User: How can a small helical binder grip a site that mixes exposed hydrophobic side chains with amides and charged groups? The target is Cmr5, a type III-B CRISPR protein from an Acidobacteriota bacterium.

Target: MRNLAQKRARFALECVQEANRDLNETELEKFSSFAAGSPSVILQNGFGQALVFWLSKGKSRHLKVYDALGKWLKEQGFLKAFNADRRVELIEELCEMDQRKYLAAQKESLAFLEWYKRFANSNLGG

Starting binder: MDFEEFLEEFRKFFEKFGSGGSDDDEDDEEEMKKFSKKFKKVTSKEDLEDVFKFLRVAVKILRRILKKKKKERKKKQ

Predicted structure:
């Protein structure tokens, strides 16, 4: 069984590869730049606040990062479910967490995004 | 302003995002900074009681916005 760090990196790579398949060249340039700054948005503004903002903006770059986090957090047991047709349910689950779980989900999301942003800005994601 | 006034102001803010279809959001970080600055004036991002109140309001607003966007996408298809 892979350790958590290996699972996190592999999952992030797969999500970036999906984005590279789904987005056209212009969208990919915006995506790579947005992904690079995504951990800082969480740190400066708050975890749930960042997710609300990204979902409200709703461009492909925002939704790719949002969905990658949703899928990963579900994989790690922080969320009961994640479905891109019902994205707002992620934020609803956050409201239902206790403080320890919310902060742990934030920490895990930041760790995930460090790999995600690296792959999004490298040839390995392509 | 108090937190309840902040929540109403942010309802208007998110409704603007939902109605704006422009792809000129090079100011994403600037808009997020303005939002965060206003949030920090009335509470702390570490105050989870207030954060959760904000998130619950945001859920209601986002449901309305996203339902509207989904309906518009189907109309174009």
């Amino acid at each position: 069984m892979r350790n958590l760090a290996q699972k996190r990196a592999r999952f992030a790579l797969e999500c970036v590869q999906e984005a590279n398949r789904d987005l056209n060249e212009t969208e990919l340039e915006k995506f790579s730049s947005f992904a690079a700054g995504s951990p800082s948005v969480i740190l400066q503004n708050g975890f749930g606040q960042a997710l609300v903002f990204w979902l409200s903006k709703g461009k492909s770059r925002h939704l790719k990062v949002y969905d990658a986090l949703g899928k990963w957090l579900k994989e790690q047991g922080f969320l009961k479910a994640f479905n891109a047709d019902r994205r707002v349910e992620l934020i609803e689950e956050l409201c239902e967490m206790d403080q320890r779980k919310y902060l742990a989900a934030q920490k895990e999301s930041l760790a995930f995004l460090e790999w995600y942003k690296r792959f999004a800005n490298s040839n390995l994601g392509g | 302003m108090d937190f309840e006034e902040f929540l109403e102001e942010f309802r208007k803010f998110f409704e603007k995002f939902g109605s704006g279809g422009s792809d000129d959001d090079e100011d994403d970080e600037e808009e997020m900074k303005k939002f965060s600055k206003k949030f920090k004036k009335v509470t702390s991002k570490e105050d989870l009681e207030d954060v959760f109140k904000f998130l619950r309001v945001a859920v209601k607003i986002l449901r309305r916005i996203l339902k509207k966007k989904k309906k518009e996408r189907k109309k174009k298809q």

Reply: It has to cover the greasy surface while giving polar groups partners or access to water. The binder starts with three helices, and an acidic stretch leading into the second faces target K30, K57 and R61. Every structure and binding outcome here is a computer prediction, with nothing measured.

User: What does M32S+L48F do to the binder?

Reply: Predicted affinity falls. In helix 2, M32 lies against target N45, Q49 and F53; the smaller serine hydrogen-bonds to N45 but loses Q49. In helix 3, F48 adds target L103 to its contacts. Lost hydrophobic bulk at 32 may be the cost, though either mutation could be responsible.

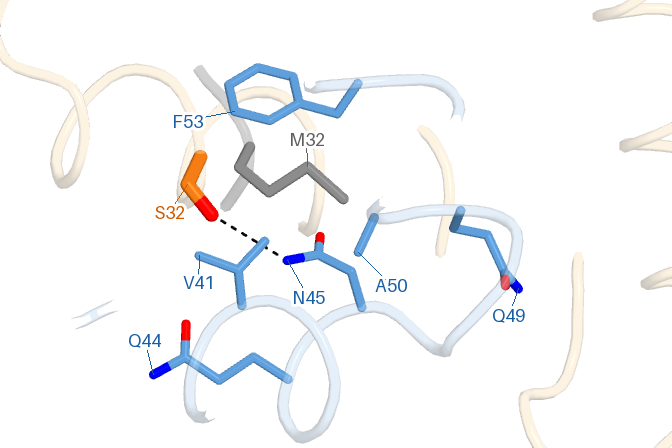
M32S is shown near target N45, Q49 and F53, with the old side chain gray, the new one orange and target residues blue. Dashes in these pictures mark polar contacts in a single prediction; the text follows the consensus of the predictions, so the two can differ.

User: And F39L, in helix 2?

Reply: Predicted affinity is essentially unchanged. Leucine rests on target Q49, which phenylalanine only grazes, but a salt bridge from binder D25 to target R61 disappears. The starting design stays.

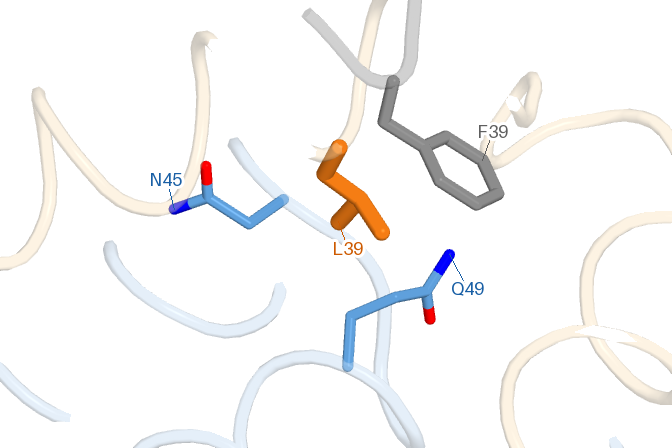
F39L is shown with target N45 and Q49.

User: What about V51L+L55A, in helix 3?

Reply: The predicted effect is strongly negative, and the mutant has no reliable placement on the target. Originally V51 meets target Q49, while L55 sits against G48, I91 and C95. Alanine would probably leave that hydrophobic patch underfilled.

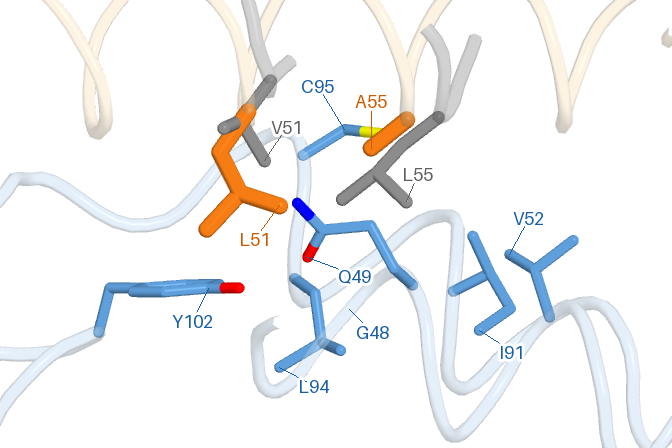
V51L and L55A are shown near target G48, Q49, I91 and C95.

User: How does F52Y+L55K fare?

Reply: Predicted affinity falls steeply, with the binding geometry uncertain. Binder F52 normally touches target C95 and Y102. Tyrosine adds a hydroxyl there, and lysine brings a charge to the neighboring greasy patch, where it could be costly to bury.

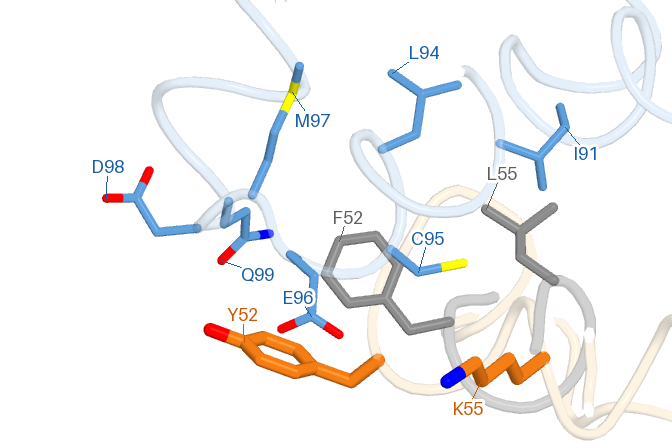
F52Y and L55K are shown near target I91, L94 and C95.

User: And F52W+L55A?

Reply: The predicted effect is again very negative, leaving no trustworthy arrangement to inspect. A larger ring at 52 does not compensate for a smaller side chain at 55. These three mutants all replace binder L55, suggesting that it matters, although none changes it alone.

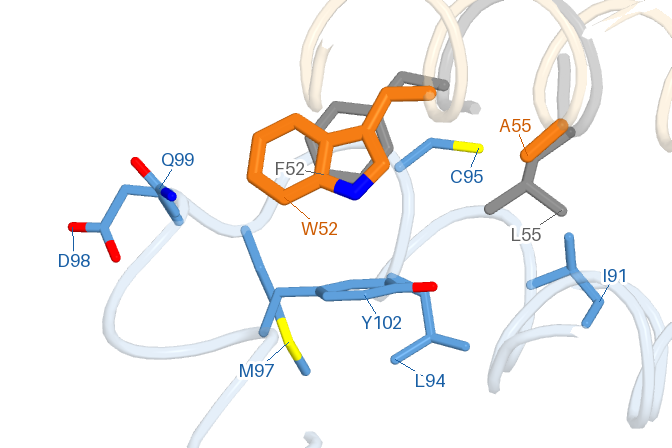
F52W and L55A are shown near target I91, C95 and Y102.

User: What happens with V51A+L66Y, in helix 3?

Reply: Predicted affinity falls. Tyrosine keeps the contact with target L55 and adds a hydrogen bond to its backbone, but alanine scarcely reaches target Q49. The new bond may not repay the lost packing.

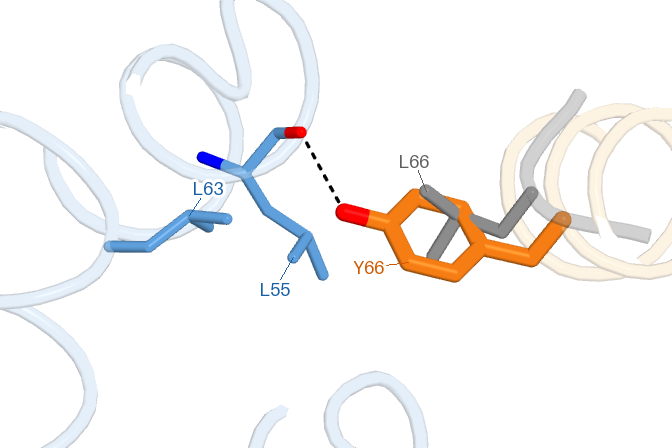
L66Y is shown with target L55 and L63.

User: What does M32F do?

Reply: The predicted effect is positive, making this the best design so far. Phenylalanine touches the same target residues as methionine: N45, Q49 and F53. Its rigid ring plausibly fits better beside the aromatic F53. Nearby, binder D25 gains bonds to target K57 and H62, while binder D28 loses those to R61 and H62.

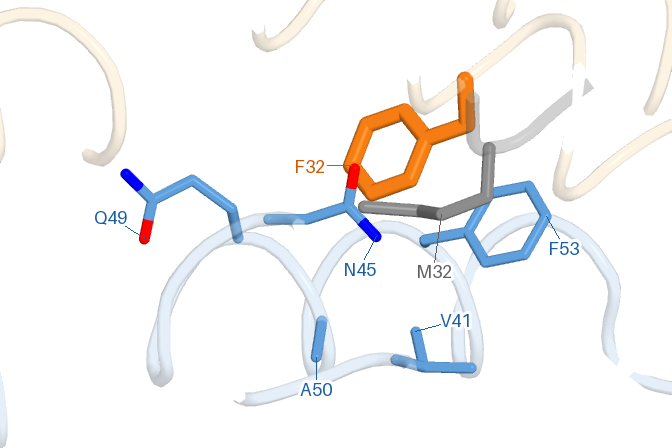
M32F is shown with target N45, Q49 and F53.

User: With F32 in place, what about E29L in helix 2?

Reply: Predicted affinity falls, so E29 stays. Leucine keeps the contacts with target V41 and F53 and adds N45. Elsewhere, binder D23 loses a backbone hydrogen bond to target R61, but the contacts offer no clear explanation.

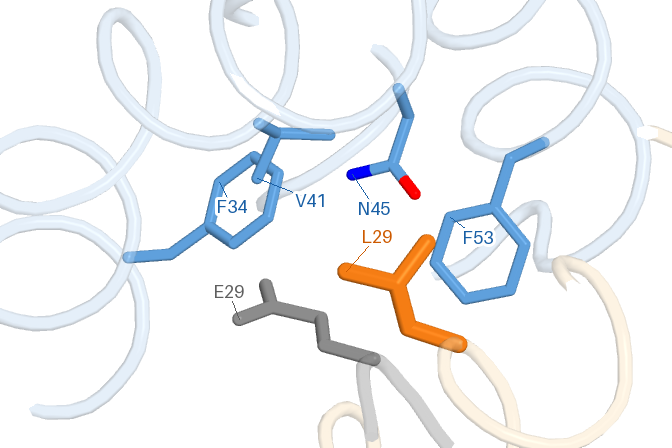
E29L is shown with target V41, N45 and F53.

User: And F17I+K34G?

Reply: The predicted effect is neutral, and neither is kept. In helix 1, isoleucine covers target F53, S56 and K57 as phenylalanine does, so a ring seems optional there. Binder position 34 makes no lasting target contact either way.

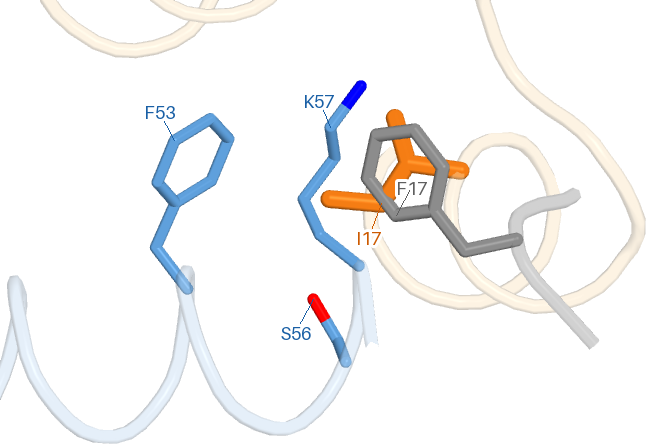
F17I is shown with target F53, S56 and K57.

User: How about F35L+F52M?

Reply: Predicted affinity rises, and the pair joins F32 in the best design so far. Methionine takes over the ring's contacts with target L94, C95 and Y102, perhaps settling in more easily because it is flexible. Neither residue at binder position 35 consistently touches the target, but an indirect contribution remains possible.

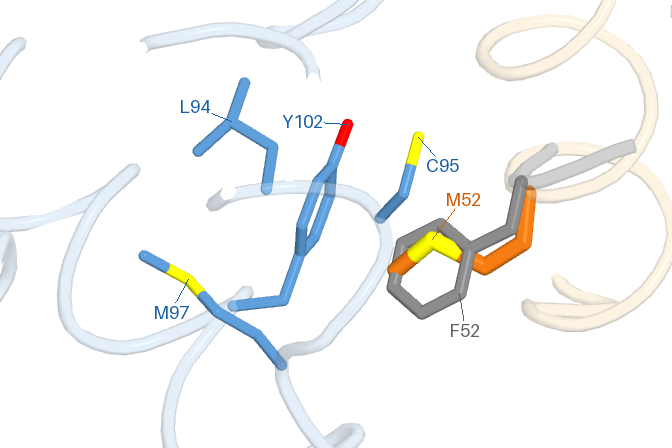
F52M is shown with target L94, C95 and Y102.

User: What does S36I+L48F do on that background?

Reply: Its predicted effect is negative. In helix 2, isoleucine gives up serine's hydrogen bond to target N45 and leans on Q49 instead. F48 adds target D98 to Q99 and Y102, while binder F14 and F17 lose touch with target F53. Either mutation may disturb the fit.

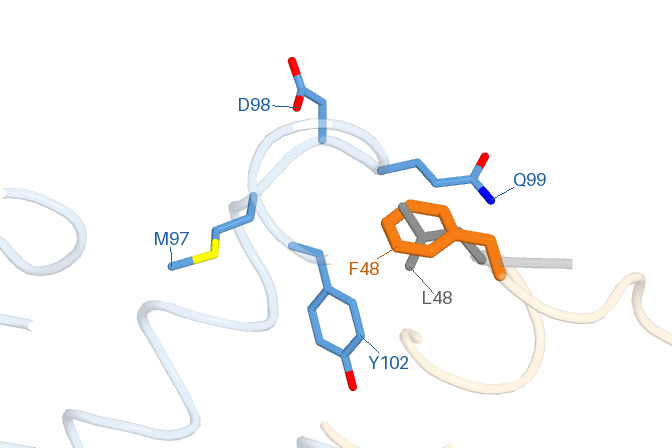
L48F is shown with target D98, Q99 and Y102.

User: And K33Q, in helix 2?

Reply: Predicted affinity holds steady, and K33 stays. Both side chains lie against target Q44, so the positive charge appears dispensable.

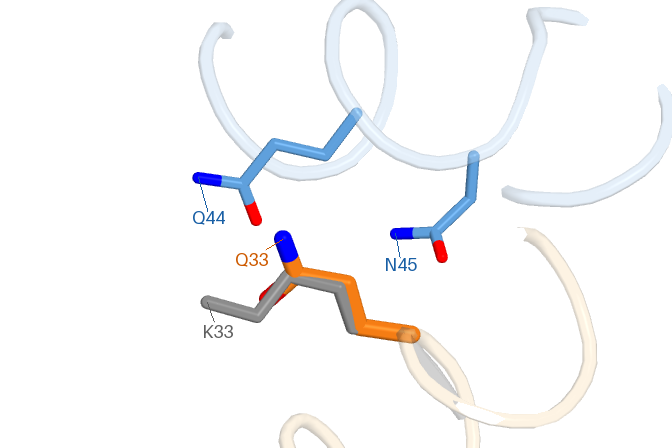
K33Q is shown with target Q44 and N45.

User: What about D25E+K40E, in the same helix?

Reply: Predicted affinity falls. Binder D25 forms salt bridges with target K57 and R61 and a hydrogen bond with H62. Glutamate, one carbon longer, loses K57, and the backbone bond from binder S22 to that lysine goes too. E40 loses only a glancing contact with target Q44, making position 25 the likelier cause.

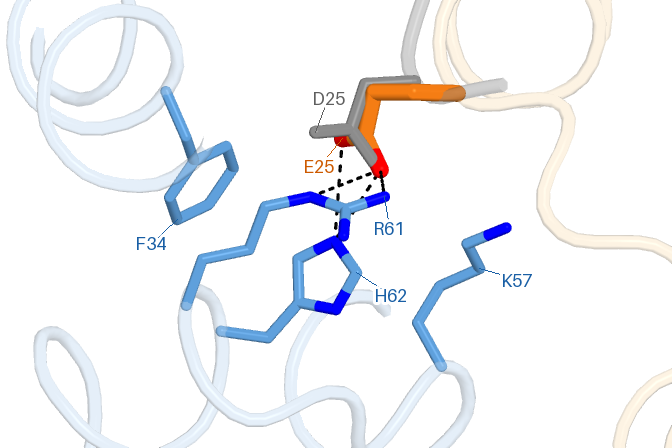
D25E is shown with target K57, R61 and H62.

User: How does F39Y+F54W do?

Reply: The predicted effect is negligible, so neither is adopted. Tyrosine has no persistent target partner. In helix 3, tryptophan keeps target Q49 and adds V52, yet the extra bulk brings no evident benefit.

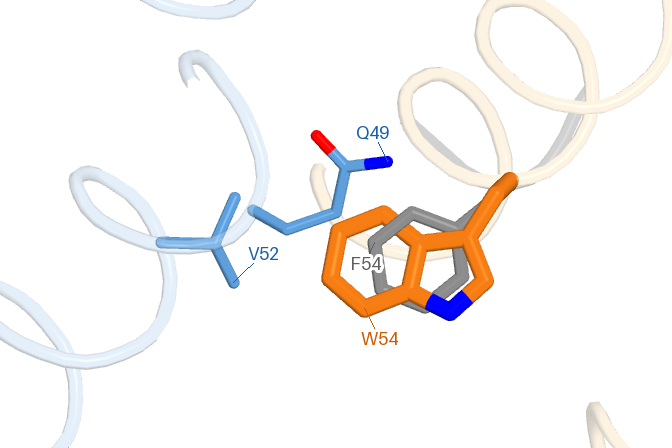
F54W is shown with target Q49 and V52.

User: And F32E+V59L?

Reply: Predicted affinity falls sharply. Glutamate loses target N45 and Q49 and places a charge against F53, probably a poor substitute for a ring. In helix 3, leucine retains target I91 and E92 but loses V88. Both could contribute.

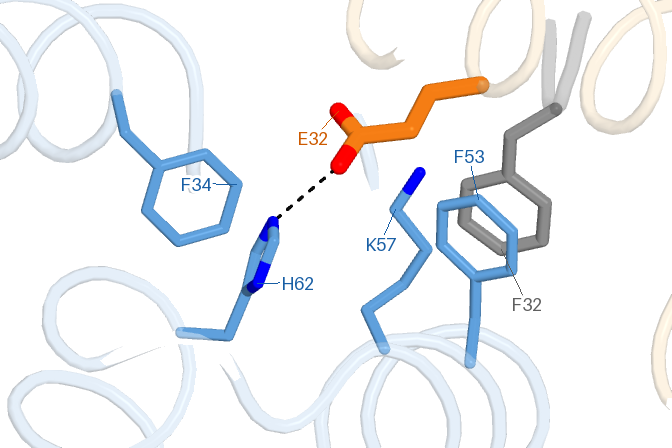
F32E is shown near target F53 and K57, with the old binder overlaid on the new pose.

User: What happens with D25E+F39L?

Reply: The predicted effect is negative. Glutamate again keeps its bonds to target R61 and H62 but loses K57, while leucine merely brushes Q49. Since F39L was neutral in the starting design, aspartate's shorter reach seems to suit this basic cluster better.

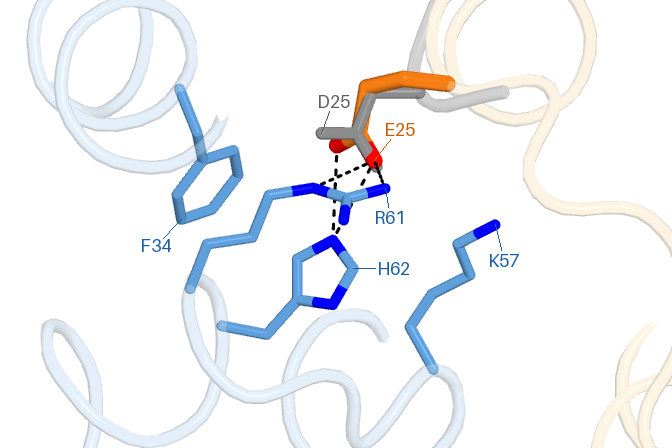
D25E is shown with target F34, K57, R61 and H62.

User: What about R63E, in helix 3?

Reply: Predicted affinity barely moves, and R63 stays. Arginine touches target V88 and pairs with E92. Glutamate pairs with target R86 instead, which may offset sitting near the like-charged E92.

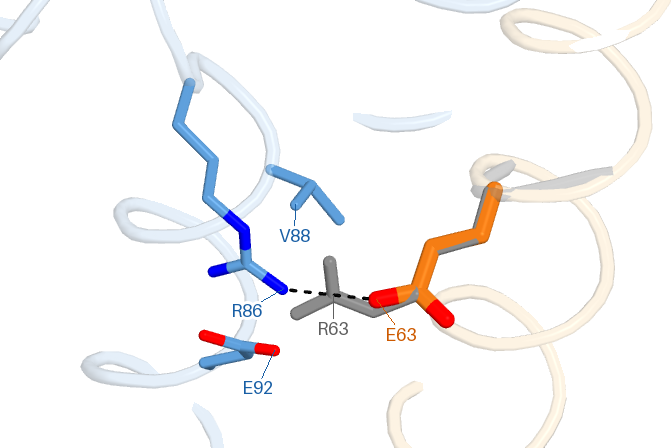
R63E is shown with target R86, V88 and E92.

User: And E29L+F54L?

Reply: Predicted affinity rises, giving a new best design so far. L29 lies on target V41 and F53, as glutamate did, and L54 keeps target Q49. Binder D25 also gains contact with target F34. E29L alone was unfavorable before F35L+F52M, so the gain could come from F54L, the combination or the changed background.

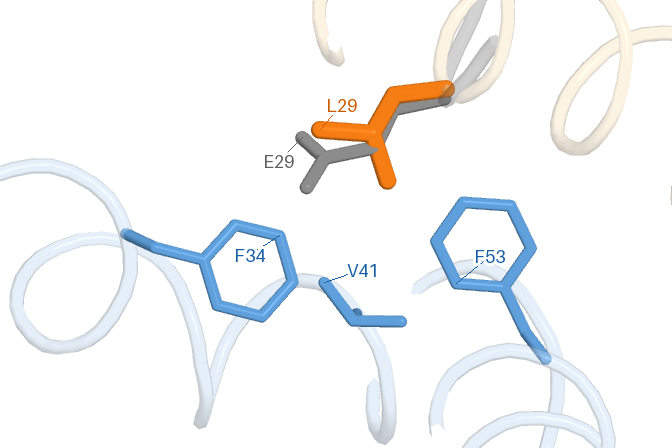
E29L is shown with target F34, V41 and F53.

User: From there, what does F17L+S36I do?

Reply: The predicted effect is negative. Leucine preserves the contacts with target F53, S56 and K57. Isoleucine touches target N45 and Q49 but cannot make serine's hydrogen bond. Both mutants containing S36I lose ground, which points toward that bond without isolating it.

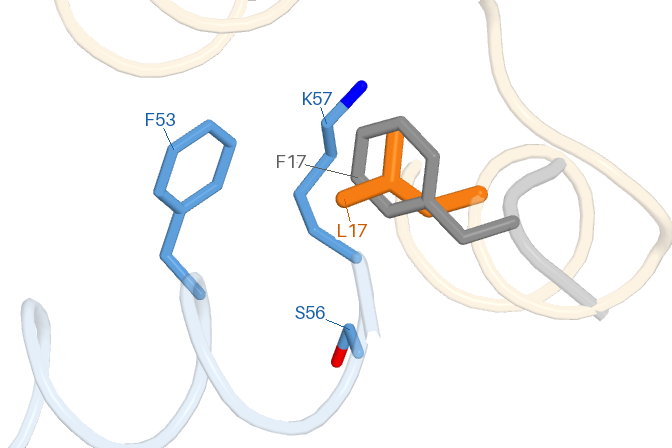
F17L is shown with target F53, S56 and K57.

User: Which design comes out on top?

Reply: The one carrying E29L+M32F+F35L+F52M+F54L. Its predicted affinity is far above the starting design's, and its interface is modelled with confidence.

Final binder: MDFEEFLEEFRKFFEKFGSGGSDDDEDDLEEFKKLSKKFKKVTSKEDLEDVMKLLRVAVKILRRILKKKKKERKKKQ

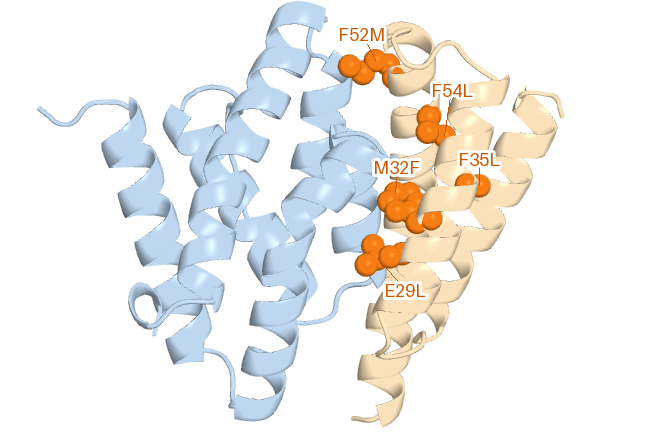
The final complex shows the target in pale blue, the binder in pale orange and the changed side chains as orange spheres.

User: So what does this target want from a binder?

Reply: The predictions favor hydrophobic cover over two areas. Around target F53, that means phenylalanine at binder position 32, the only gain traced to a single mutation, supported by a large nonpolar residue at 17. Along the face formed by target G48, I91, C95 and Y102, it means binder L55, flanked by L48, M52 and V59. Leucines at binder positions 29, 35 and 54 belong to the favored combination, though their separate contributions are unresolved.

The polar partners appear to work best when short: binder D25 for target K57, R61 and H62, and binder S36 for target N45. Binder positions 33, 39 and 63 tolerate the substitutions tried.

Judging mostly from paired mutations, the predictions argue against shrinking or charging binder positions 32 and 55, lengthening D25, removing the S36 hydroxyl or putting phenylalanine at 48. Extra bulk or an added contact does not by itself raise predicted affinity.